# Varying a minibinder against a YdeI/OmpD-associated protein

The target is the Bacteroidota protein annotated as Bacteriocin-protection, YdeI or OmpD-Associated, or possibly one domain of it.

Target sequence: MEGYFKDKQIVRQLEKSKGGYFFLIINSETVEQLTRKKQTRLICRLDGKISFQCGLNHYGDGNFFIIISSKNMKAINKNDGDLIYFEISEDPNPLGAEIPETVQILLEQDAVLKEKFDLLTDGKKRSILFQVNKIKDIDKQVIKTIGLINNPNMGRPKKL

Starting minibinder, 90 residues: NPGPPSKAWREVVRLTGGSPDAMADMIVKYMKVVFLALERRYPNASIDEILDKFFSRPEGKEVVERMGDDPKIQEFLRELERERERRLRQ

Here is the predicted structure of the unmutated complex.
């Protein structure tokens, strides 16, 4: 598949003063091959065992890095200085969450609401999906979705 | 009306400012979505079974109880009955 890359790398951890994140370097040449370059959302698979969604961060030398959570490092039983095999591919669902069936139906049935949703930034779309995916009640989920798409900034504090 | 309104009903009131016309618009929209979601979840159910599942939900009962006389709600209910009749003729 286009936008697929695999390699191995000694995993490092940033200094605690810089956040202490585990990370893997992705070189600029690899990033240039991605559909949206540095803006491309990815799926990373570690040691053939676990996968997670991620983005690219500037490393400061023209290359990029992806962050690995401490939870994922524990799941593969690895630590700073260990060798990790990794695969990256372009995320087919960059919104980061599965769209609930109720939301899918709503957007299929209401062209005005669909247009409003499509005009939202990817960040706002992700925020909406995150909020509605927590709701178990089908009726409340639908109503909340309608409210958030029509008023995506509702309840947010005024910016300075 | 029978008892306090559900959380879903209170949210509809909040989002519409309590305007009956705006409430009816929103209620028809969400009821269509719920009905279609029930059909997808129960693909082998008859239209009568889907309608029973729909109106057995507290929220389905609440709409009829609180806004059953609203012209837009009545039109939605008539459209469901027309759809029921169409499917039973097949």
């Amino acid at each position: 598949m286009e936008g697929y890359f695999k390699d191995k790398q000694i995993v490092r951890q940033l200094e605690k003063s810089k956040g202490g994140y585990f990370f893997l370097i992705i070189n600029s040449e690899t990033v240039e091959q991605l559909t949206r370059k540095k803006q491309t959302r990815l799926i990373c698979r570690l040691d053939g065992k676990i996968s997670f969604q991620c983005g690219l961060n500037h490393y400061g030398d023209g290359n990029f890095f992806i962050i690995i959570s401490s939870k994922n490092m524990k799941a593969i039983n690895k630590n700073d200085g260990d060798l990790i095999y990794f695969e990256i591919s372009e995320d087919p669902n960059p919104l980061g969450a599965e769209i609930p069936e109720t939301v899918q139906i709503l957007l299929e049935q209401d062209a005005v609401l669909k247009e409003k949703f499509d005009l939202l930034t990817d960040g706002k779309k992700r925020s909406i999906l995150f909020q509605v995916n927590k709701i178990k009640d089908i009726d409340k989920q639908v109503i909340k979705t309608i409210g958030l798409i029509n008023n995506p900034n509702m309840g947010r504090p005024k910016k300075l | 009306n029978p008892g306090p309104p559900s959380k879903a009903w209170r949210e509809v009131v909040r989002l519409t400012g309590g305007s009956p016309d705006a409430m009816a618009d929103m209620i028809v929209k969400y009821m269509k979505v719920v009905f279609l979601a029930l059909e997808r979840r129960y693909p082998n159910a008859s239209i009568d079974e889907i309608l029973d599942k729909f109106f057995s939900r507290p929220e389905g009962k609440e709409v009829v109880e609180r806004m059953g006389d609203d012209p837009k709600i009545q039109e939605f209910l008539r459209e469901l009955e027309r759809e029921r009749e169409r499917r039973l003729r097949q």

Every structure and every effect on binding described here is a computational prediction, and none has been measured.

## Step 1: Binder position 40

The predicted effect of R to E at position 40 on binding is strongly detrimental. In the starting design, R40 on the binder's second helix lies against target E101 and I105 and forms a salt bridge with E108. With glutamate, the binder cannot be placed reliably on the target. Repulsion from the target's glutamates is a likely cause, and the start remains the working design.

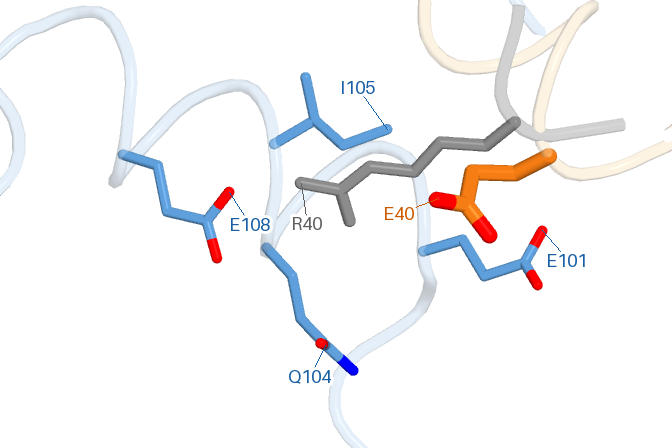
R to E at position 40, with the old side chain gray, the new one orange, and target E101, Q104, I105 and E108 blue. Throughout, dashed lines are the polar contacts of just the one model drawn; the text follows the consensus of the predictions, so the two can differ.

## Step 2: Binder position 40

With R to Y at position 40, affinity is estimated to be lower than that of the working design. The modelled pose is again uncertain. Tyrosine is large but uncharged, which suggests that bulk cannot replace arginine's pairing with target E108. The binder keeps R40.

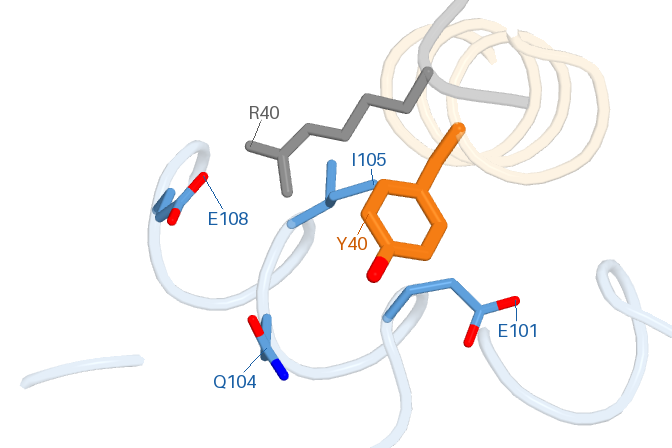
R to Y at position 40, beside target E101, Q104, I105 and E108.

## Step 3: Binder position 36

Changing L to T at position 36 yields a binder predicted to hold the target more tightly. The leucine, on helix 2, rests against target I105 and Q109. Threonine keeps the I105 contact and hydrogen bonds to Q109, as does the backbone of binder V33. A small side chain with both a methyl and a hydroxyl seems to suit this partly polar patch, and T36 joins the working design.

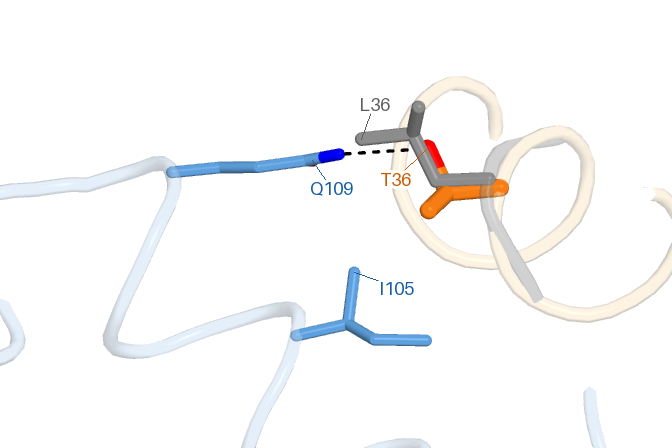
L to T at position 36, with target I105 and Q109.

## Step 4: Binder positions 26 and 57

Together, M to V at position 26 and R to Y at position 57 greatly weaken predicted binding. On helix 2, valine touches target I146 as methionine does. In the binder's loop, tyrosine lies against target D139 but gives up arginine's salt bridge to it.

The hydrogen bond from binder V33 to target Q109 also disappears, and new packing elsewhere does not compensate. The lost polar contacts are plausible causes, but the mutations are not tested separately. Neither is kept.

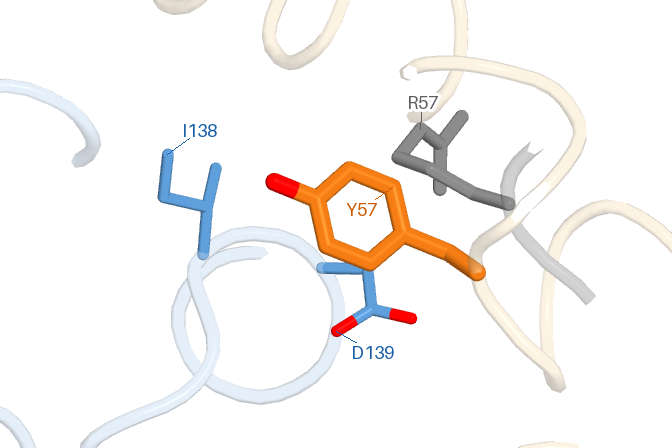
R to Y at position 57, near target I138 and D139.

## Step 5: Binder position 32

K to R at position 32 is predicted to strengthen binding. The lysine on helix 2 only grazes target Q109, whereas R32 makes a backbone hydrogen bond with it. Farther away, binder E11 gains a salt bridge to target K144, and binder Y30 a hydrogen bond to target D139. The benefit may therefore come from a small shift in overall fit as much as from the side chain itself. R32 is carried forward.

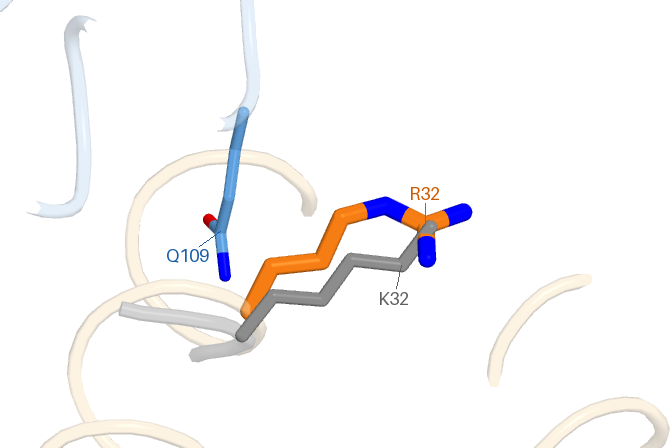
K to R at position 32, next to target Q109.

## Step 6: Binder positions 32 and 59

The computed effect of R to L at position 32 with E to S at position 59 is unfavorable. Leucine touches target Q109 without the hydrogen bond. On helix 4, serine removes a negative charge near target D137 and D139 and hydrogen bonds to D139, which looks helpful. However, the bonds just gained by binder E11 and Y30 are lost, and the losses may outweigh that relief. The pair is dropped.

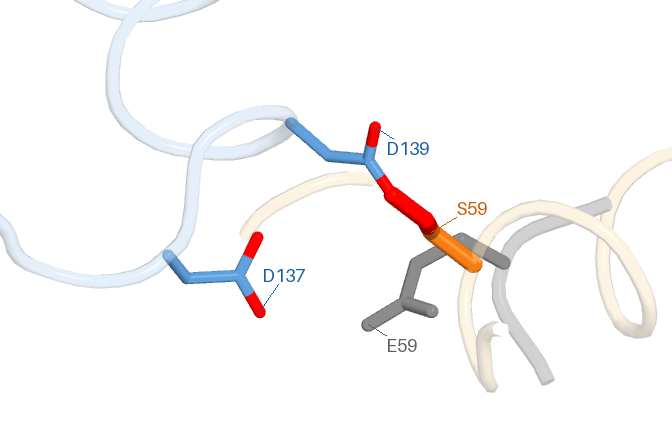
E to S at position 59, with target D137 and D139.

## Step 7: Binder positions 30 and 60

The variant with Y to V at position 30 and G to I at position 60 has a higher estimated affinity than the working design. Valine, on helix 2, gives up tyrosine's hydrogen bond to target D139 but still meets V142 and I143. Isoleucine, on helix 4, just brushes D139, where glycine has no lasting contact.

Binder V34 now reaches target I138 and D139, and binder A8 reaches target K140. Removing the bulky ring may let the helices settle closer, though the credit cannot be divided. Both mutations are kept.

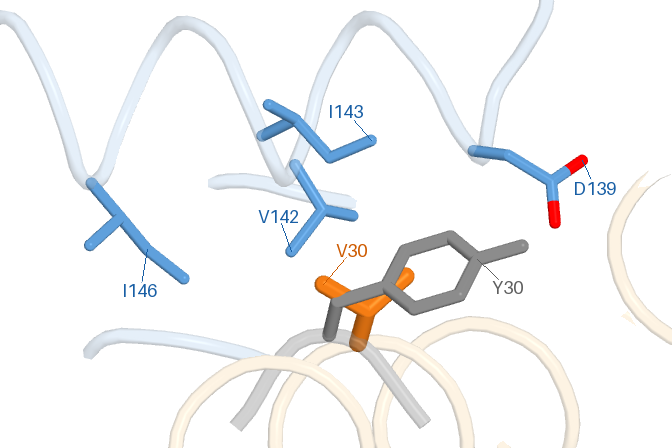
Y to V at position 30, among target D139, V142, I143 and I146.

## Step 8: Binder positions 37 and 41

Applying A to G at position 37 and R to H at position 41 yields a binder modelled as looser. Both sit on helix 2. Alanine lightly touches target E101, T102, I105 and I138, while glycine only grazes I105. Histidine loses arginine's salt bridge to target E101 and finds no steady partner. Either loss could matter, as could glycine's tendency to destabilize helices, and neither mutation stays.

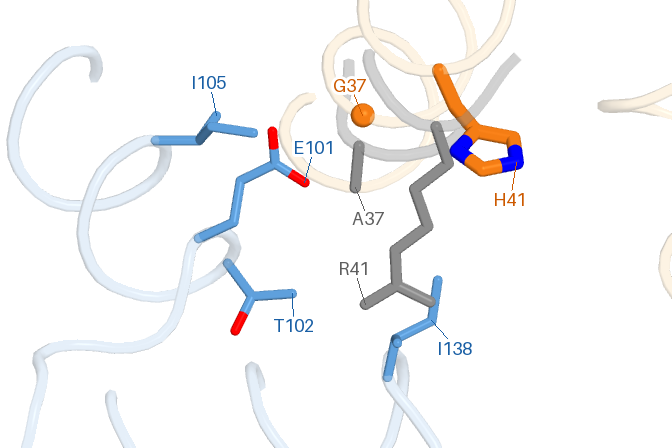
A to G at position 37 and R to H at position 41, with target E101, T102, I105 and I138.

## Step 9: Binder position 41

On its own, R to V at position 41 sharply weakens computed binding. Valine makes no stable contact with the target, and the salt bridge from this position to target E101 is gone. Binder R40 picks up a bridge to E101, but that is apparently no substitute for having both arginines. R41 stays.

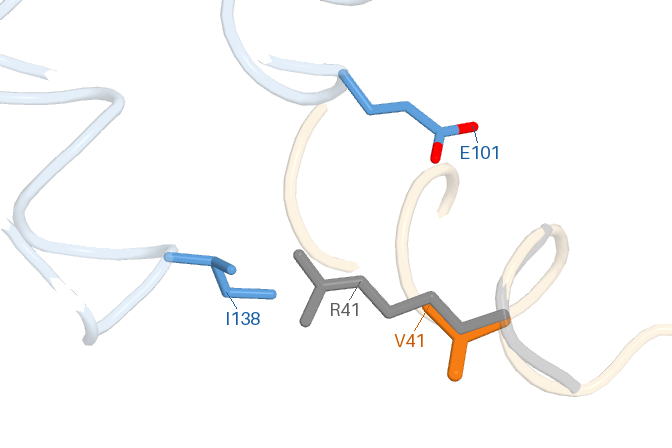
R to V at position 41, near target E101 and I138.

## Step 10: Binder position 70

D to N at position 70 is predicted to leave binding about the same. Neither residue has a steady target contact from this loop, so removing the charge presumably matters little to the interface. The working design retains D70.

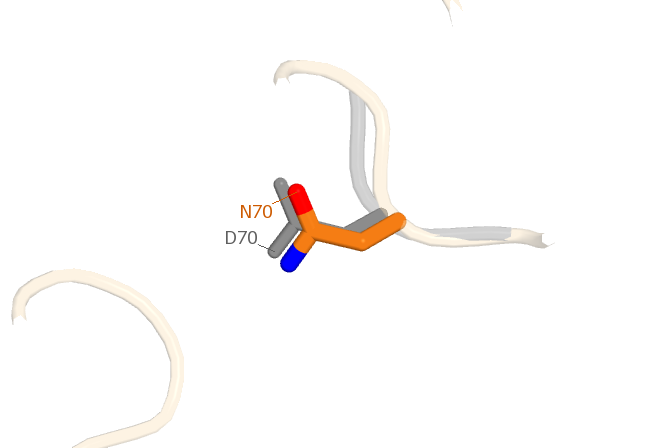
D to N at position 70, with no target residue close enough to draw.

## Step 11: Binder positions 19 and 32

The modelled effect of S to N at position 19 with R to A at position 32 is neutral. Loop position 19 has no consistent target contact either way. In the current working design, R32 simply leans on target Q109, and alanine only skims it. Despite step 5, the long side chain seems dispensable in this setting. The pair is not adopted.

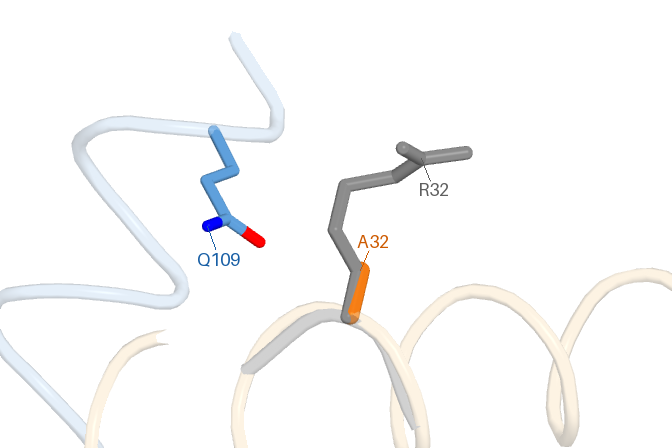
R to A at position 32, beside target Q109.

## Step 12: Binder positions 26 and 40

With M to W at position 26 and R to E at position 40, estimated affinity is far below that of the working design. Beforehand, the methionine contacts target I146 and the arginine bridges to target E108, but the variant has no dependable pose. Glutamate alone causes a large drop in step 1, so it could account for this one, leaving tryptophan's effect unknown. Both are discarded.

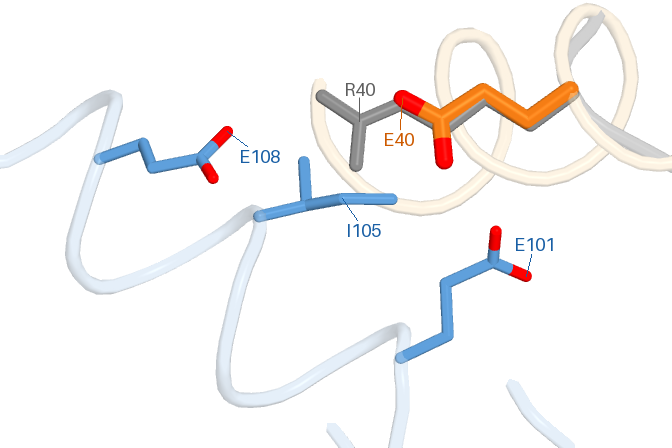
R to E at position 40, with the variant laid onto the earlier design's pose near target E101, I105 and E108.

## Step 13: Binder positions 37 and 59

Introducing A to V at position 37 and E to F at position 59 yields a predicted tighter binder. Valine fits snugly against target E101, T102, I105 and I138, which alanine hardly reaches. Phenylalanine removes the negative charge beside target D137 and D139, keeps contact with D139 and extends to I143. Fuller packing and less repulsion could both contribute, and the mutations enter the working design together.

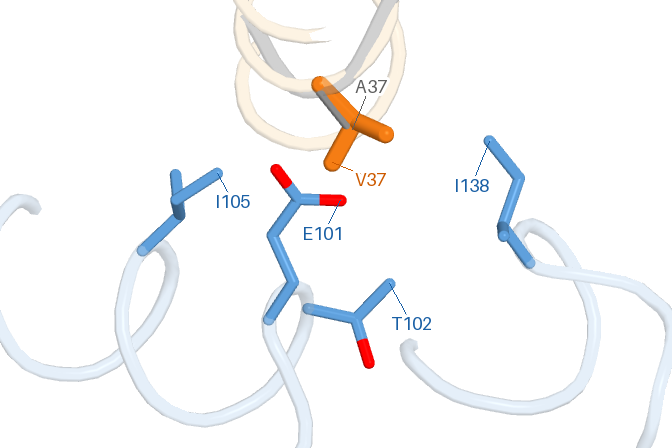
A to V at position 37, among target E101, T102, I105 and I138.

## Step 14: Binder position 14

R to K at position 14 leaves expected binding essentially as it is. The swap preserves a positive charge on helix 1, and neither side chain engages the target steadily in this design. The binder keeps R14.

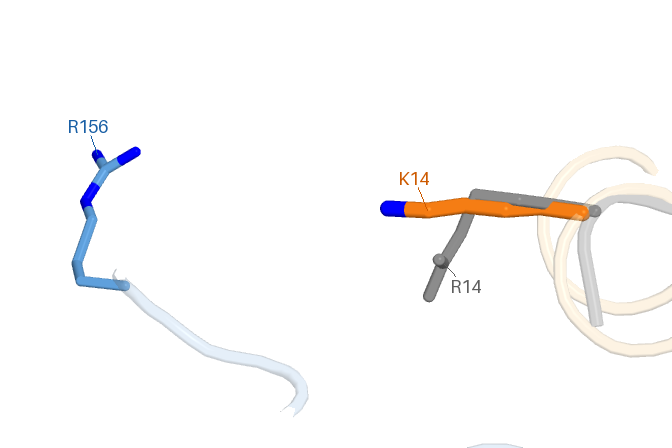
R to K at position 14, shown with target R156.

## Step 15: Binder positions 32 and 37

R to Y at position 32 with V to S at position 37 is predicted to weaken binding. Tyrosine maintains contact with target Q109, but the small, polar serine only brushes the patch that valine fills. Binder T36 also loses its hydrogen bond to target Q109, and binder R41 its bridge to target E101. Serine is a reasonable suspect, although it is not tested alone. Neither mutation is kept.

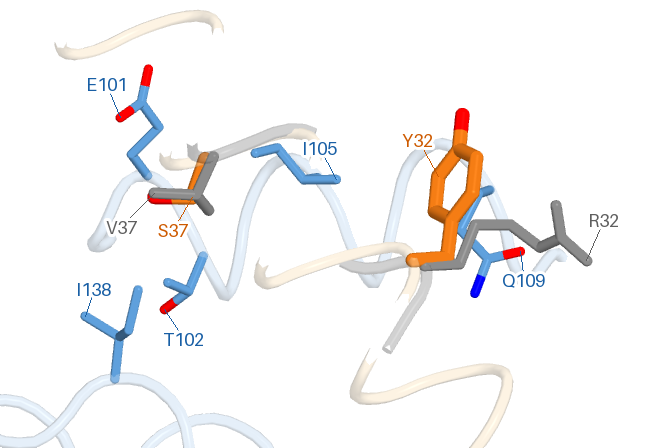
V to S at position 37 and R to Y at position 32, with target E101, T102, I105, Q109 and I138.

## Step 16: Binder position 19

The computed effect of S to D at position 19 is neutral. Like serine and asparagine, aspartate finds no lasting target partner from this loop, which suggests a tolerant position. The working design is unchanged.

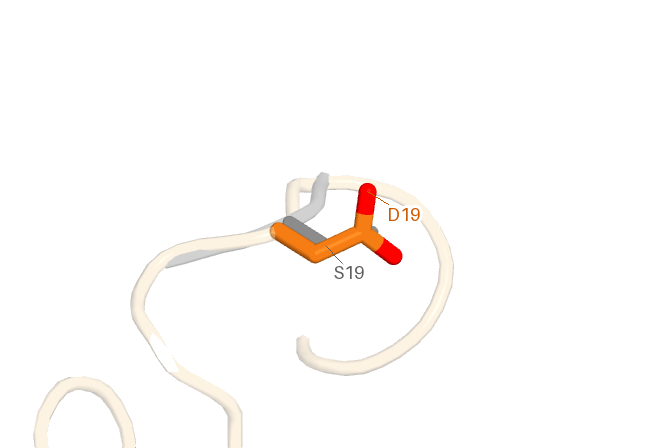
S to D at position 19, with no target residue near enough to show.

## Step 17: Binder position 41

The variant with R to M at position 41 has a lower estimated affinity than the working design. Methionine is long but uncharged, and it makes no steady target contact. Binder R40 again takes over the bridge to target E101, while binder V37 loses contact with target I105. As with valine, the missing charge probably matters, and R41 remains.

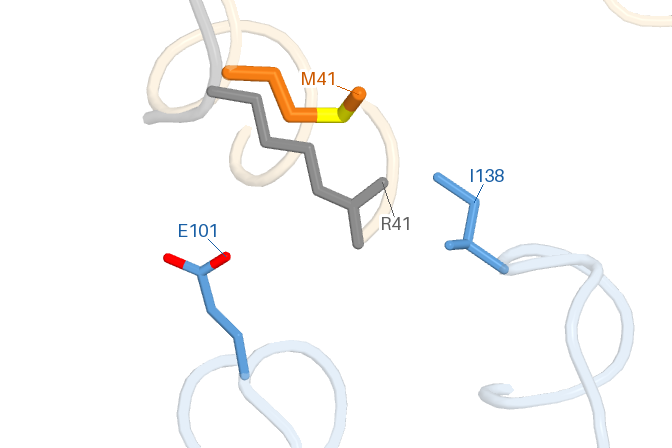
R to M at position 41, beside target E101 and I138.

## Step 18: Binder position 40

Changing R to A at position 40 yields a binder expected to be looser. Alanine loses both the packing against target I105 and the bridge to E108, and scarcely reaches E101. Binder A8, K29 and V33 also shed contacts, suggesting that arginine helps seat the wider interface. R40 is retained.

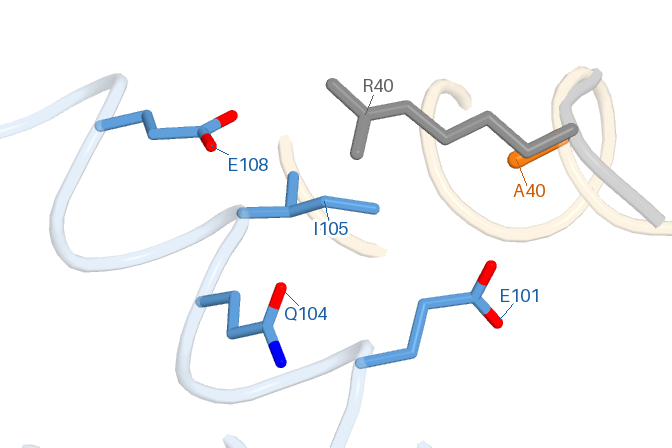
R to A at position 40, with target E101, Q104, I105 and E108.

## The resulting design

The best design overall is that of step 13, predicted to bind far better than the start. It carries Y to V at position 30, K to R at 32, L to T at 36, A to V at 37, E to F at 59 and G to I at 60.

Final sequence: NPGPPSKAWREVVRLTGGSPDAMADMIVKVMRVVFTVLERRYPNASIDEILDKFFSRPFIKEVVERMGDDPKIQEFLRELERERERRLRQ

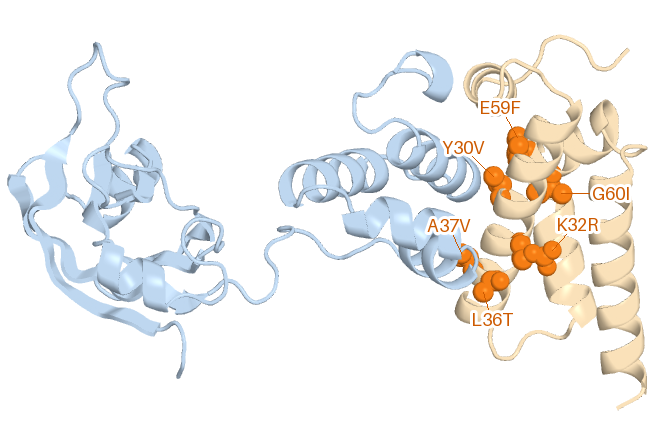
The whole final complex, with the target pale blue, the binder pale orange and side chains that differ from the start as orange spheres.

## What this target wants from a binder

The predictions favor an interface carried by binder helix 2, with compact nonpolar side chains at 30, 33, 34 and 37 covering the surface around target I105, L106, I138 and V142. Threonine at binder position 36 adds a hydrogen bond to target Q109, and helix 1 lends packing around target I143.

Around that core, they favor positive charge facing the target's acidic residues. The clearest cases are binder R40 with target E108 and binder R41 with target E101, where every replacement tried lowers predicted binding. Binder K29 also pairs with target D110, and binder R57 with target D137 and D139. Phenylalanine looks suitable at binder position 59, though its support, like that for V30, V37 and I60, comes from paired mutations.

The predictions argue against an acid at binder position 40, against losing the charge at 40 or 41, and, less firmly, against glycine or serine at 37 and losing the arginine at 57. Binder positions 14, 19 and 70 appear to tolerate the changes tried.